# Designing a nanobody against the PH domain of cnt-1

The target is the PH domain of *Caenorhabditis elegans* cnt-1, an Arf-GAP with ANK repeat and PH domain-containing protein.

Target sequence: DVMMEGYLYKRSSNAFKTWNRRWFQIKDKQLLYSHRSTDLEPATIMEENLRICLVRPAPSNIDRIGCFELVTPTRIHLLQADSESLCQDWMRALQRTIL

Starting nanobody, numbered sequentially along the chain: QVQLVESGGGSAQPGGSLRLSCAVSGSISNILFIGWFRQAPGKQRELVARIIKDDDLTNYADSVKGRFTISRDNGWNTVYLQSNSLKPEDSAVYYCNVLKANALGDEPYQYWGQGTQVTVSS

The two are predicted to dock like this:
């Protein structure tokens, strides 16, 4: 049921704009995350319905490699994969899930 | 402020067609996309088709590719969904949707119409 999983950094929405590493999963048309891949605690739902979202490359002013955005009705999430290649893999997986 | 009014819904037989229209009023500045979504009873709302404003690129859900066509007029005053080869699985409330970003591009604003029912007999 997991369409894709792996670590991504997410930029916090608070004023500090810190980057937090989380284990993400695309599962059942949802985007979920937890602190680590081995965590037994329930994952946090970042987005419960990916089919209404838009995935796009990060703005050019982001000074980090491997960034992309998930645009939801309530938030624009800025995420970073460990490489540009993984970033493209994540964007393709999200786009496939959306369509 | 954007206001959206759908029309063109109704009943169809399998294999039939309906043309949905969305009248768009208000500012179209900073639109990311405009399109059609649908929601059947007991299911989550899902994308049907959309036009990405900046490059005029269209996205279609896999379930409607080759059967549905999204289009617009030159002024973005009306967006259309030509829904051909309808199936009972297409029965749902269809919503027009506009997603805008603020001027800085970091916060989304979403506008939905009231929806129009499409019912395809089984």
């Amino acid at each position: 049921d997991v369409m894709m999983e792996g670590y991504l950094y997410k930029r916090s929405s608070n004023a500090f704009k810190t980057w937090n590493r989380r284990w993400f999963q695309i599962k059942d048309k949802q985007l979920l995350y937890s602190h680590r891949s081995t965590d037994l605690e329930p994952a946090t739902i970042m987005e419960e319905n990916l089919r209404i979202c838009l995935v796009r490359p990060a703005p050019s002013n982001i000074d980090r490699i491997g960034c992309f955005e998930l645009v939801t009705p309530t938030r624009i999430h800025l995420l970073q994969a460990d490489s540009e290649s993984l970033c493209q893999d994540w964007m393709r997986a999200l786009q496939r899930t959306i369509l | 402020q954007v206001q959206l009014v759908e029309s063109g819904g109704g009943s169809a037989q399998p294999g039939g067609s309906l043309r949905l229209s969305c009248a768009v009023s208000g500012s179209i500045s900073n639109i990311l996309f405009i399109g059609w979504f649908r929601q059947a009873p007991g299911k989550q709302r899902e994308l049907v088709a959309r036009i990405i404003k900046d490059d005029d690129l269209t996205n279609y859900a896999d379930s409607v590719k080759g059967r549905f066509t999204i289009s617009r007029d030159n002024g973005w005053n009306t967006v259309y969904l030509q829904s051909n080869s309808l199936k009972p699985e297409d029965s749902a409330v269809y919503y027009c949707n506009v997603l805008k970003a603020n001027a800085l591009g970091d916060e989304p604003y979403q506008y939905w119409g009231q929806g129009t029912q499409v019912t395809v007999s089984s």

All structures and effects described here are a model's predictions, unverified by experiment.

## 1. L32W, R50M, N59A, D106F

In the model, these four substitutions appear to compromise binding severely. In the starting design, CDR2 residue R50 hydrogen-bonds to the backbone of target C53 and rests against target L54, while the other three positions only graze the target. Methionine cannot make that side-chain bond, but the mutant has no reliable placement from which to identify a cause.

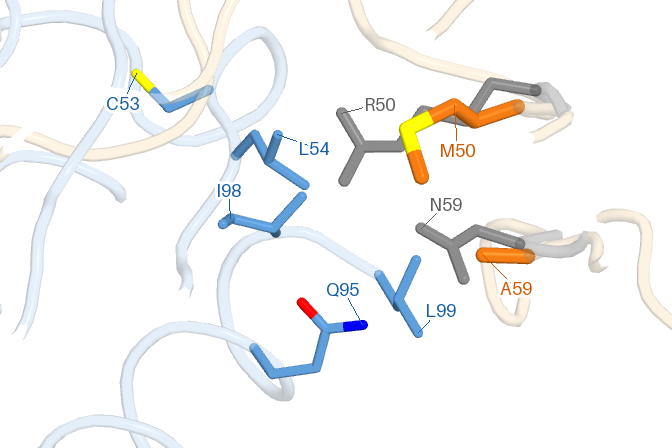
R50M and N59A near target C53, L54 and L99, with the mutant laid onto the earlier pose, old side chains in gray, new ones in orange and target residues in blue. The close-ups each come from a single predicted structure, whose polar contacts are dashed; the text goes by what most predictions agree on, which may be fewer bonds.

## 2. G105S, D106Q, P108I

With these CDR3 substitutions, predicted binding appears diminished. Of the original residues, P108 has the most substantial contact, lying against target T74, R75 and I76. Isoleucine may be too large there, although the mutant's pose is uncertain and its other substitutions could be responsible.

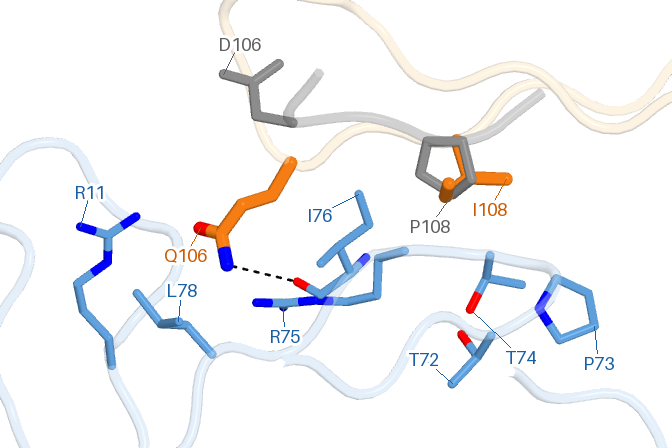
P108I and D106Q beside target T74, R75 and I76.

## 3. P108V

As a result of P108V, predicted affinity rises, and this mutant becomes the incumbent. Valine keeps proline's contacts with target T74, R75 and I76. Elsewhere, binder L47, I52 and L99 settle against target I52, L54 and P73, respectively, while binder E46 loses its salt bridge to target R51. A small branched side chain plausibly lets the nonpolar surfaces fit more closely.

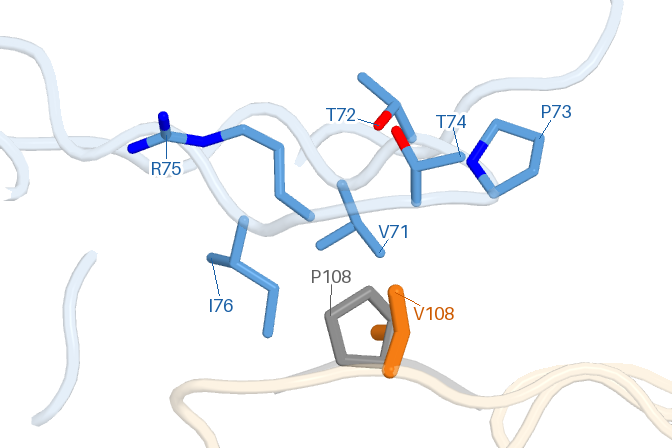
P108V beside target T74, R75 and I76.

## 4. I34V, D55N, E107R, Y109N

With these substitutions, the mutant is expected to outperform the incumbent, and all four are carried forward. Binder positions 34, 55 and 109 make no lasting target contact, and R107 brings a positive charge near target R75, which is ordinarily unfavorable.

The gain may instead come from the main chain. Binder D106 and V108 now form backbone hydrogen bonds with target I76 and T74, much as neighboring strands do, and V108 also reaches target P73. No single substitution can be credited.

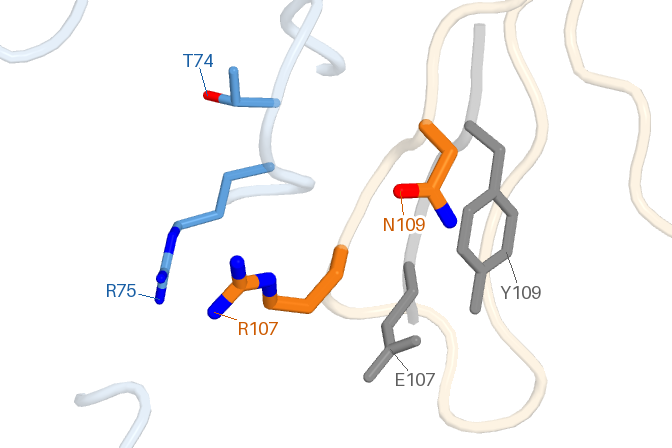
E107R and Y109N near target T74 and R75.

## 5. N102V

According to the model, N102V appears neutral, so the incumbent stays. Neither side chain at this CDR3 position holds a contact with the target. Binder R107 no longer sits close to target R75, with no evident benefit.

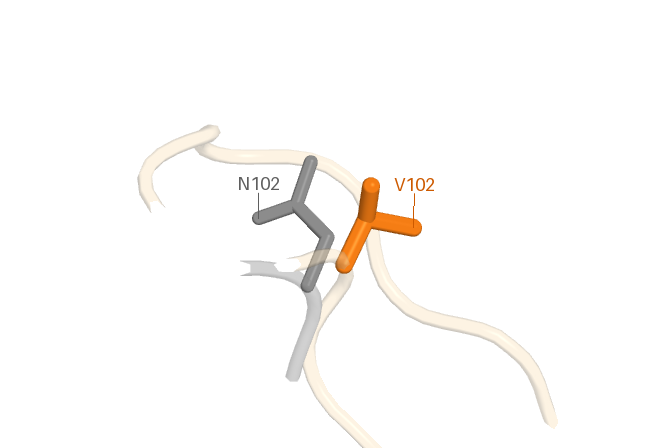
N102V, with no target residue near enough to draw.

## 6. L32I, I52H, D106E, R107Y

In the presence of these substitutions, modelled binding appears weaker. Binder residue 32 shifts from target I76 to V71, and H52 still touches target L54. Binder E106 keeps its backbone bond and adds a salt bridge to target K17 and a backbone-mediated hydrogen bond with R75, against which binder Y107 now rests. These attractive contacts do not explain the decline, though polar histidine may suit target L54 less well than isoleucine.

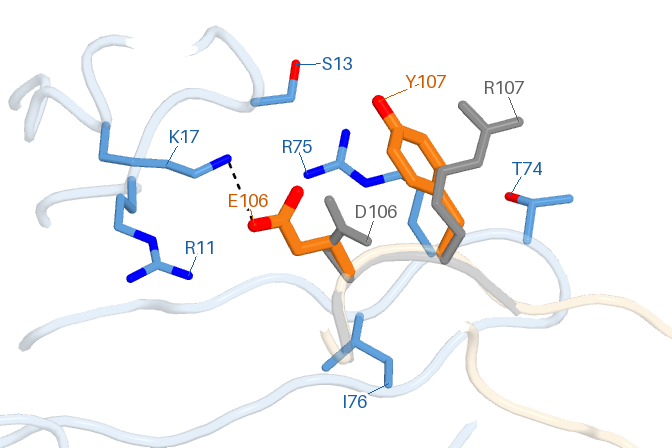
D106E and R107Y near target K17, R75 and I76.

## 7. G105P, D106N, R107S

These substitutions cause a large loss of predicted affinity. Binder N106 keeps the backbone bond to target I76, but V108 loses its bond to target T74, and binder Q110 leaves target P73. Proline may restrict the shape CDR3 needs for pairing. Removing the like charge at position 107 does not rescue the mutant.

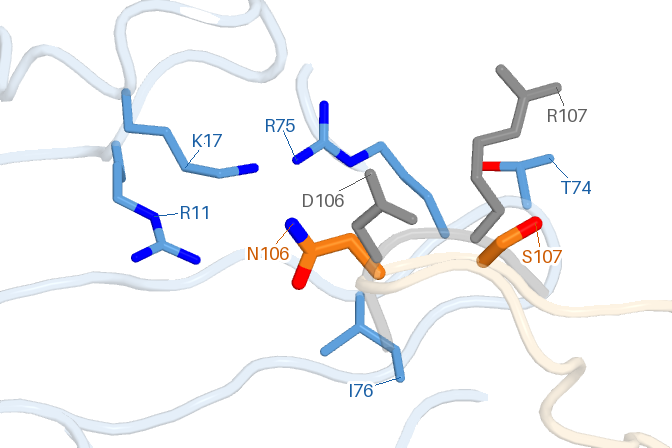
D106N and R107S near target T74, R75 and I76.

## 8. I52Y, R107L

Against this double mutant, the incumbent is predicted to remain much the better binder. Its CDR2 residue I52 lies against target L54, where a tyrosine ring may be too bulky. The mutant cannot be placed with confidence, so R107L may equally contribute.

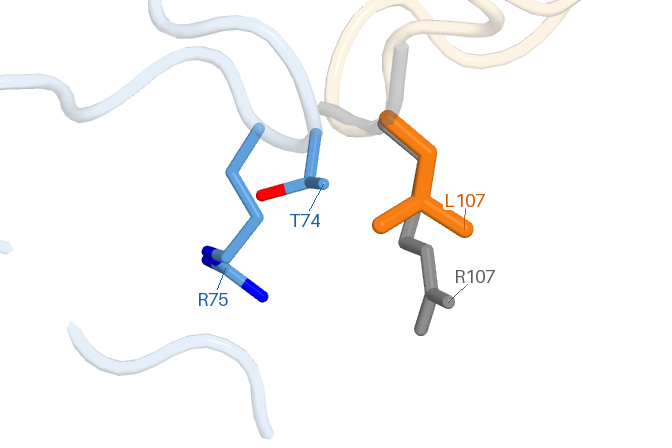
R107L near target T74 and R75.

## 9. V108L

In the model, V108L alone appears to compromise binding severely, leaving no dependable pose. Binder V108 fits against target P73 through I76 while its backbone bonds to T74. Leucine is longer and branches farther from the main chain. Since proline is tolerated and valine preferred, this site probably needs a compact side chain.

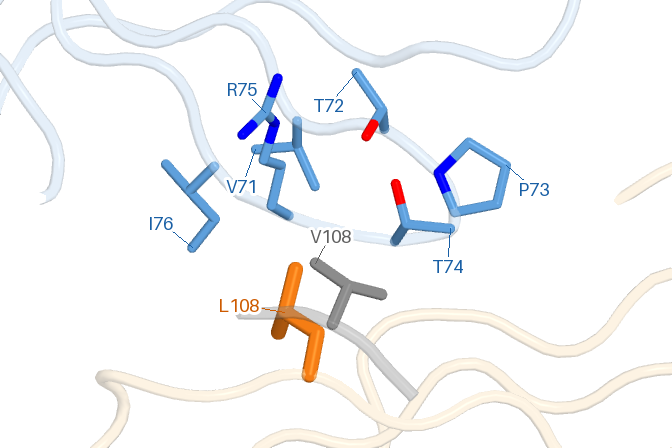
V108L beside target P73, T74, R75 and I76.

## 10. N59L, L99Q, R107D, V108L

With these substitutions, predicted binding appears greatly diminished, and the pose is unresolved. In the incumbent, binder N59 touches target L99, and binder L99 touches target P73. Aspartate at 107 could complement target R75, but V108L is damaging enough alone to obscure what the other substitutions do.

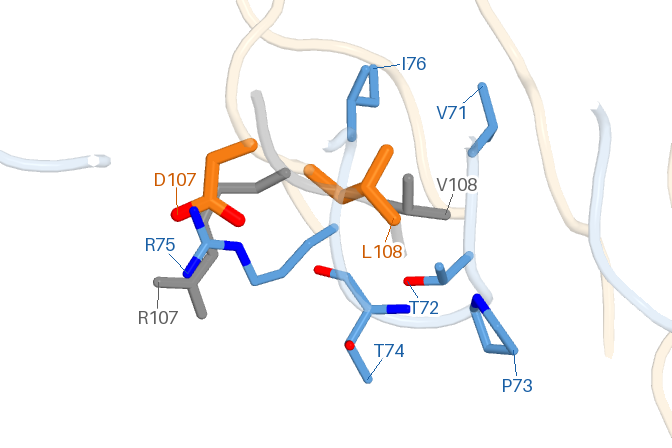
V108L and R107D beside target P73 through I76.

## 11. R50Y

As a result of R50Y, much predicted affinity is lost, and the model finds no convincing complex. Binder R50 can lay its flexible chain along target L54 while donating a hydrogen bond to the C53 backbone. A rigid tyrosine ring probably cannot reproduce that geometry.

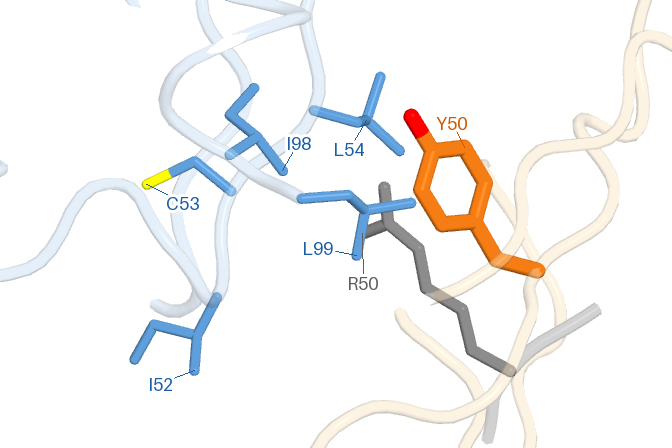
R50Y near target I52, C53 and L54.

## 12. L32I, F33L

With this CDR1 pair, the mutant is expected to outperform the incumbent by a wide margin, and it takes over. Binder residue 32 trades target I76 for V71, while residue 33 gives up a faint contact with target I52. Isoleucine may fit the nonpolar strand better, or the smaller L33 may ease the loop's packing. L32I also appeared in the weaker mutant 6, so it does not guarantee a gain.

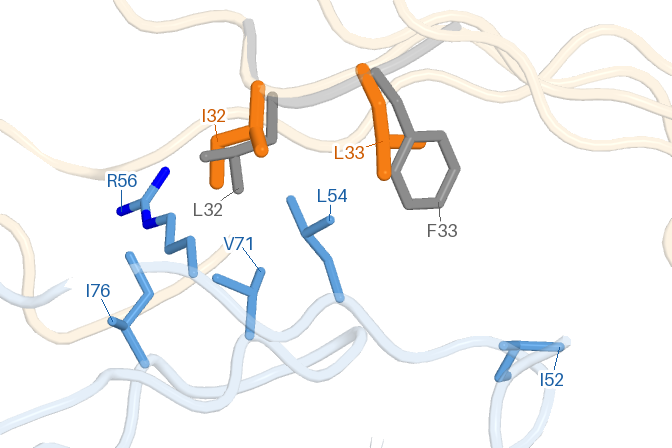
L32I and F33L near target I52, V71 and I76.

## 13. I32L, A101Y, D106L, Q110N

According to the model, this set appears to weaken binding sharply. It reverses the substitution facing target V71 and replaces binder D106, whose backbone bonds to target R75 and I76. Binder A101 and Q110 had only brushed the target. Without a trustworthy pose, these effects cannot be separated.

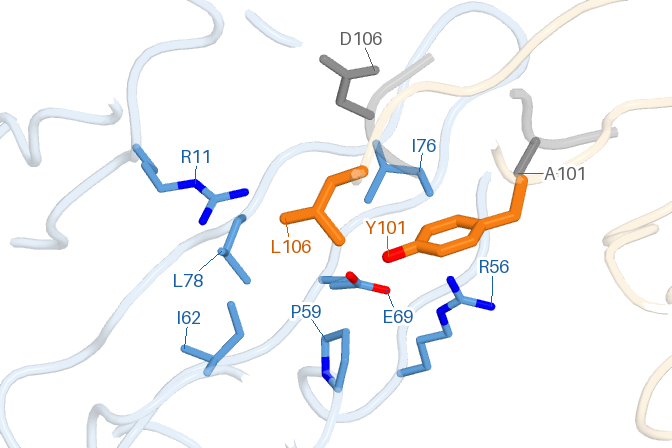
D106L and A101Y near target R56, I76 and L78.

## 14. I32L, R50P, L99Y, D106S

In the presence of these substitutions, modelled binding appears far weaker. Binder L32 returns to target I76, P50 loses the bond to target C53, and S106 keeps the bond to target I76 but not R75. Binder Y99 retains target P73, reaches T72 and hydrogen-bonds to the target I52 backbone. Those additions apparently fail to offset the losses.

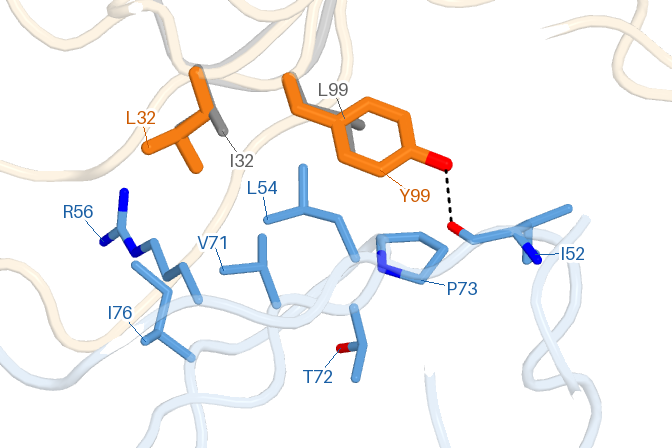
L99Y and I32L near target I52, V71, P73 and I76.

## 15. R50Y, L99D, A101R, D106F

Predicted affinity falls steeply with these substitutions, and no reliable pose emerges. R50Y, already harmful alone, removes the arginine that bonds to target C53. L99D also puts a charge where leucine met nonpolar target P73, although neither its cost nor that of the remaining substitutions is isolated.

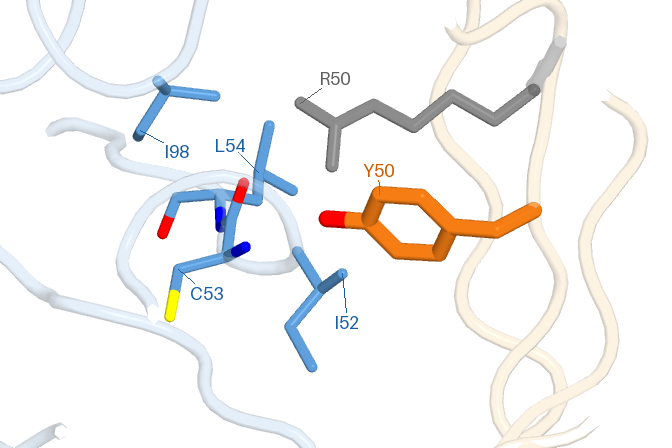
R50Y beside target C53 and L54.

## 16. N109T

With N109T, the mutant is expected only to match the incumbent, which is retained. Although it adjoins the sensitive V108, binder position 109 has no persistent target contact with either small polar side chain.

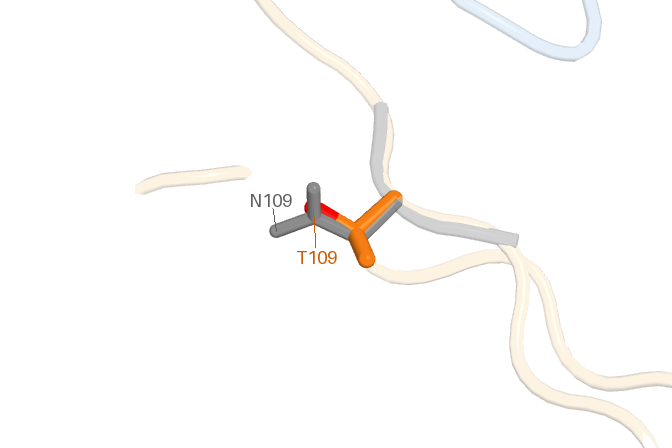
N109T, with no target residue within drawing range.

## 17. N59Y, D106W

In the model, this aromatic pair appears to compromise binding. Binder Y59 keeps target L99 and adds a hydrogen bond to target R51. Binder W106 lies against target S13 and R75 and keeps the backbone bond to I76, but loses the one to R75. Giving up an acidic group near that arginine may cost more than the rings provide.

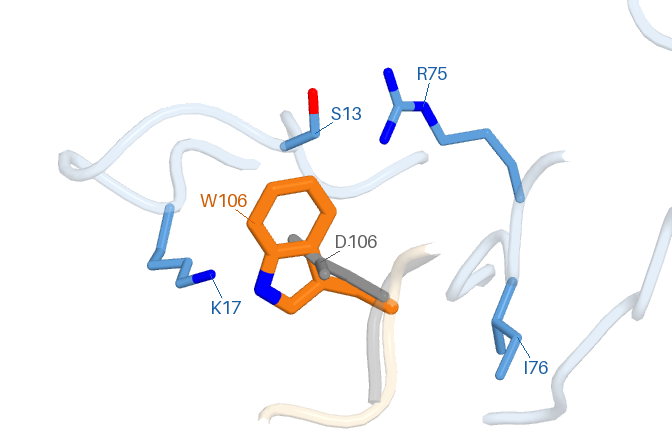
D106W near target S13, K17, R75 and I76.

## 18. D54E, N102V, G105T

With these substitutions, predicted binding appears enhanced, and all three enter the incumbent. None of the new side chains touches the target steadily, but binder D106 now forms a salt bridge with target R75, suggesting an indirect adjustment of CDR3. N102V was neutral on an earlier background, so D54E, G105T or the combination is the likelier source.

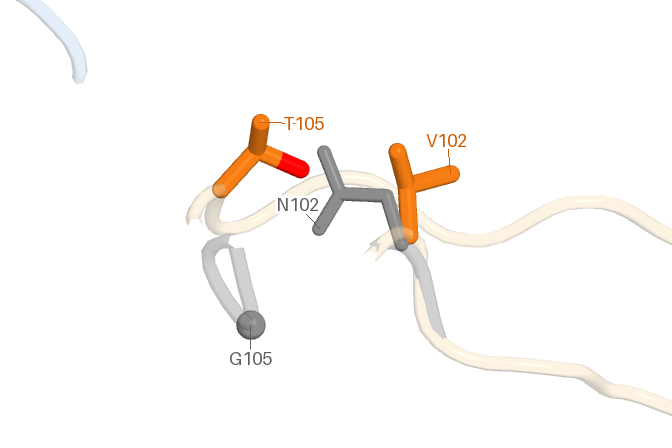
G105T and N102V, with the old binder laid onto the new pose and no target residue close enough to draw.

## 19. V102I

With V102I, predicted affinity is neither gained nor lost, and the incumbent stands. As with asparagine and valine, isoleucine at binder position 102 makes no sustained contact with the target.

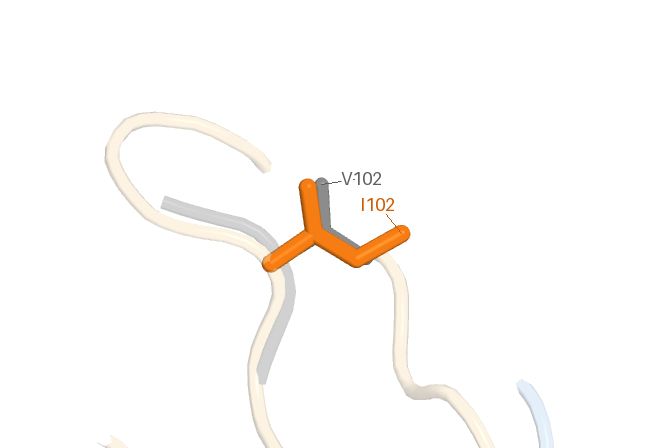
V102I, with no target residue nearby to draw.

## The final design and what the target favors

Mutant 18 is the best design overall, with a confidently modelled interface and far better predicted binding than the start. It carries L32I, F33L, I34V, D54E, D55N, N102V, G105T, E107R, P108V and Y109N.

Final sequence: QVQLVESGGGSAQPGGSLRLSCAVSGSISNIILVGWFRQAPGKQRELVARIIKENDLTNYADSVKGRFTISRDNGWNTVYLQSNSLKPEDSAVYYCNVLKAVALTDRVNQYWGQGTQVTVSS

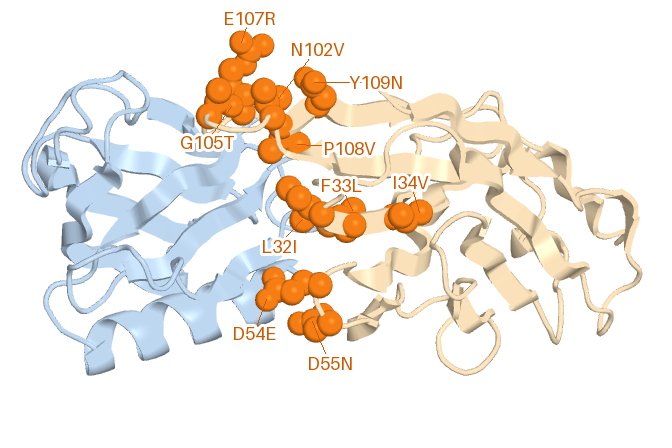
The final complex, with the target in pale blue, the binder in pale orange and side chains that differ from the start as orange spheres.

The predictions favor a CDR3 that pairs its backbone with target T74 and I76. Binder position 108 needs a compact nonpolar side chain, with valine the best of those tried. At 106, aspartate complements target R75; every mutant replacing it fares worse, although each carries other substitutions too.

Around this segment, the modelled interface is largely hydrophobic. Binder I32 meets target V71, binder L99 meets target P73, binder I52 meets target L54, and framework residues F37 and L47 cover target I52. Arginine is favored at binder position 50, where it reaches the target C53 backbone. Positions 102 and 109 tolerate the substitutions tried.

The predictions argue most directly against leucine at 108 and tyrosine at 50. They also discourage disturbing the CDR3 backbone pairing, or adding large aromatic side chains merely to make more contacts.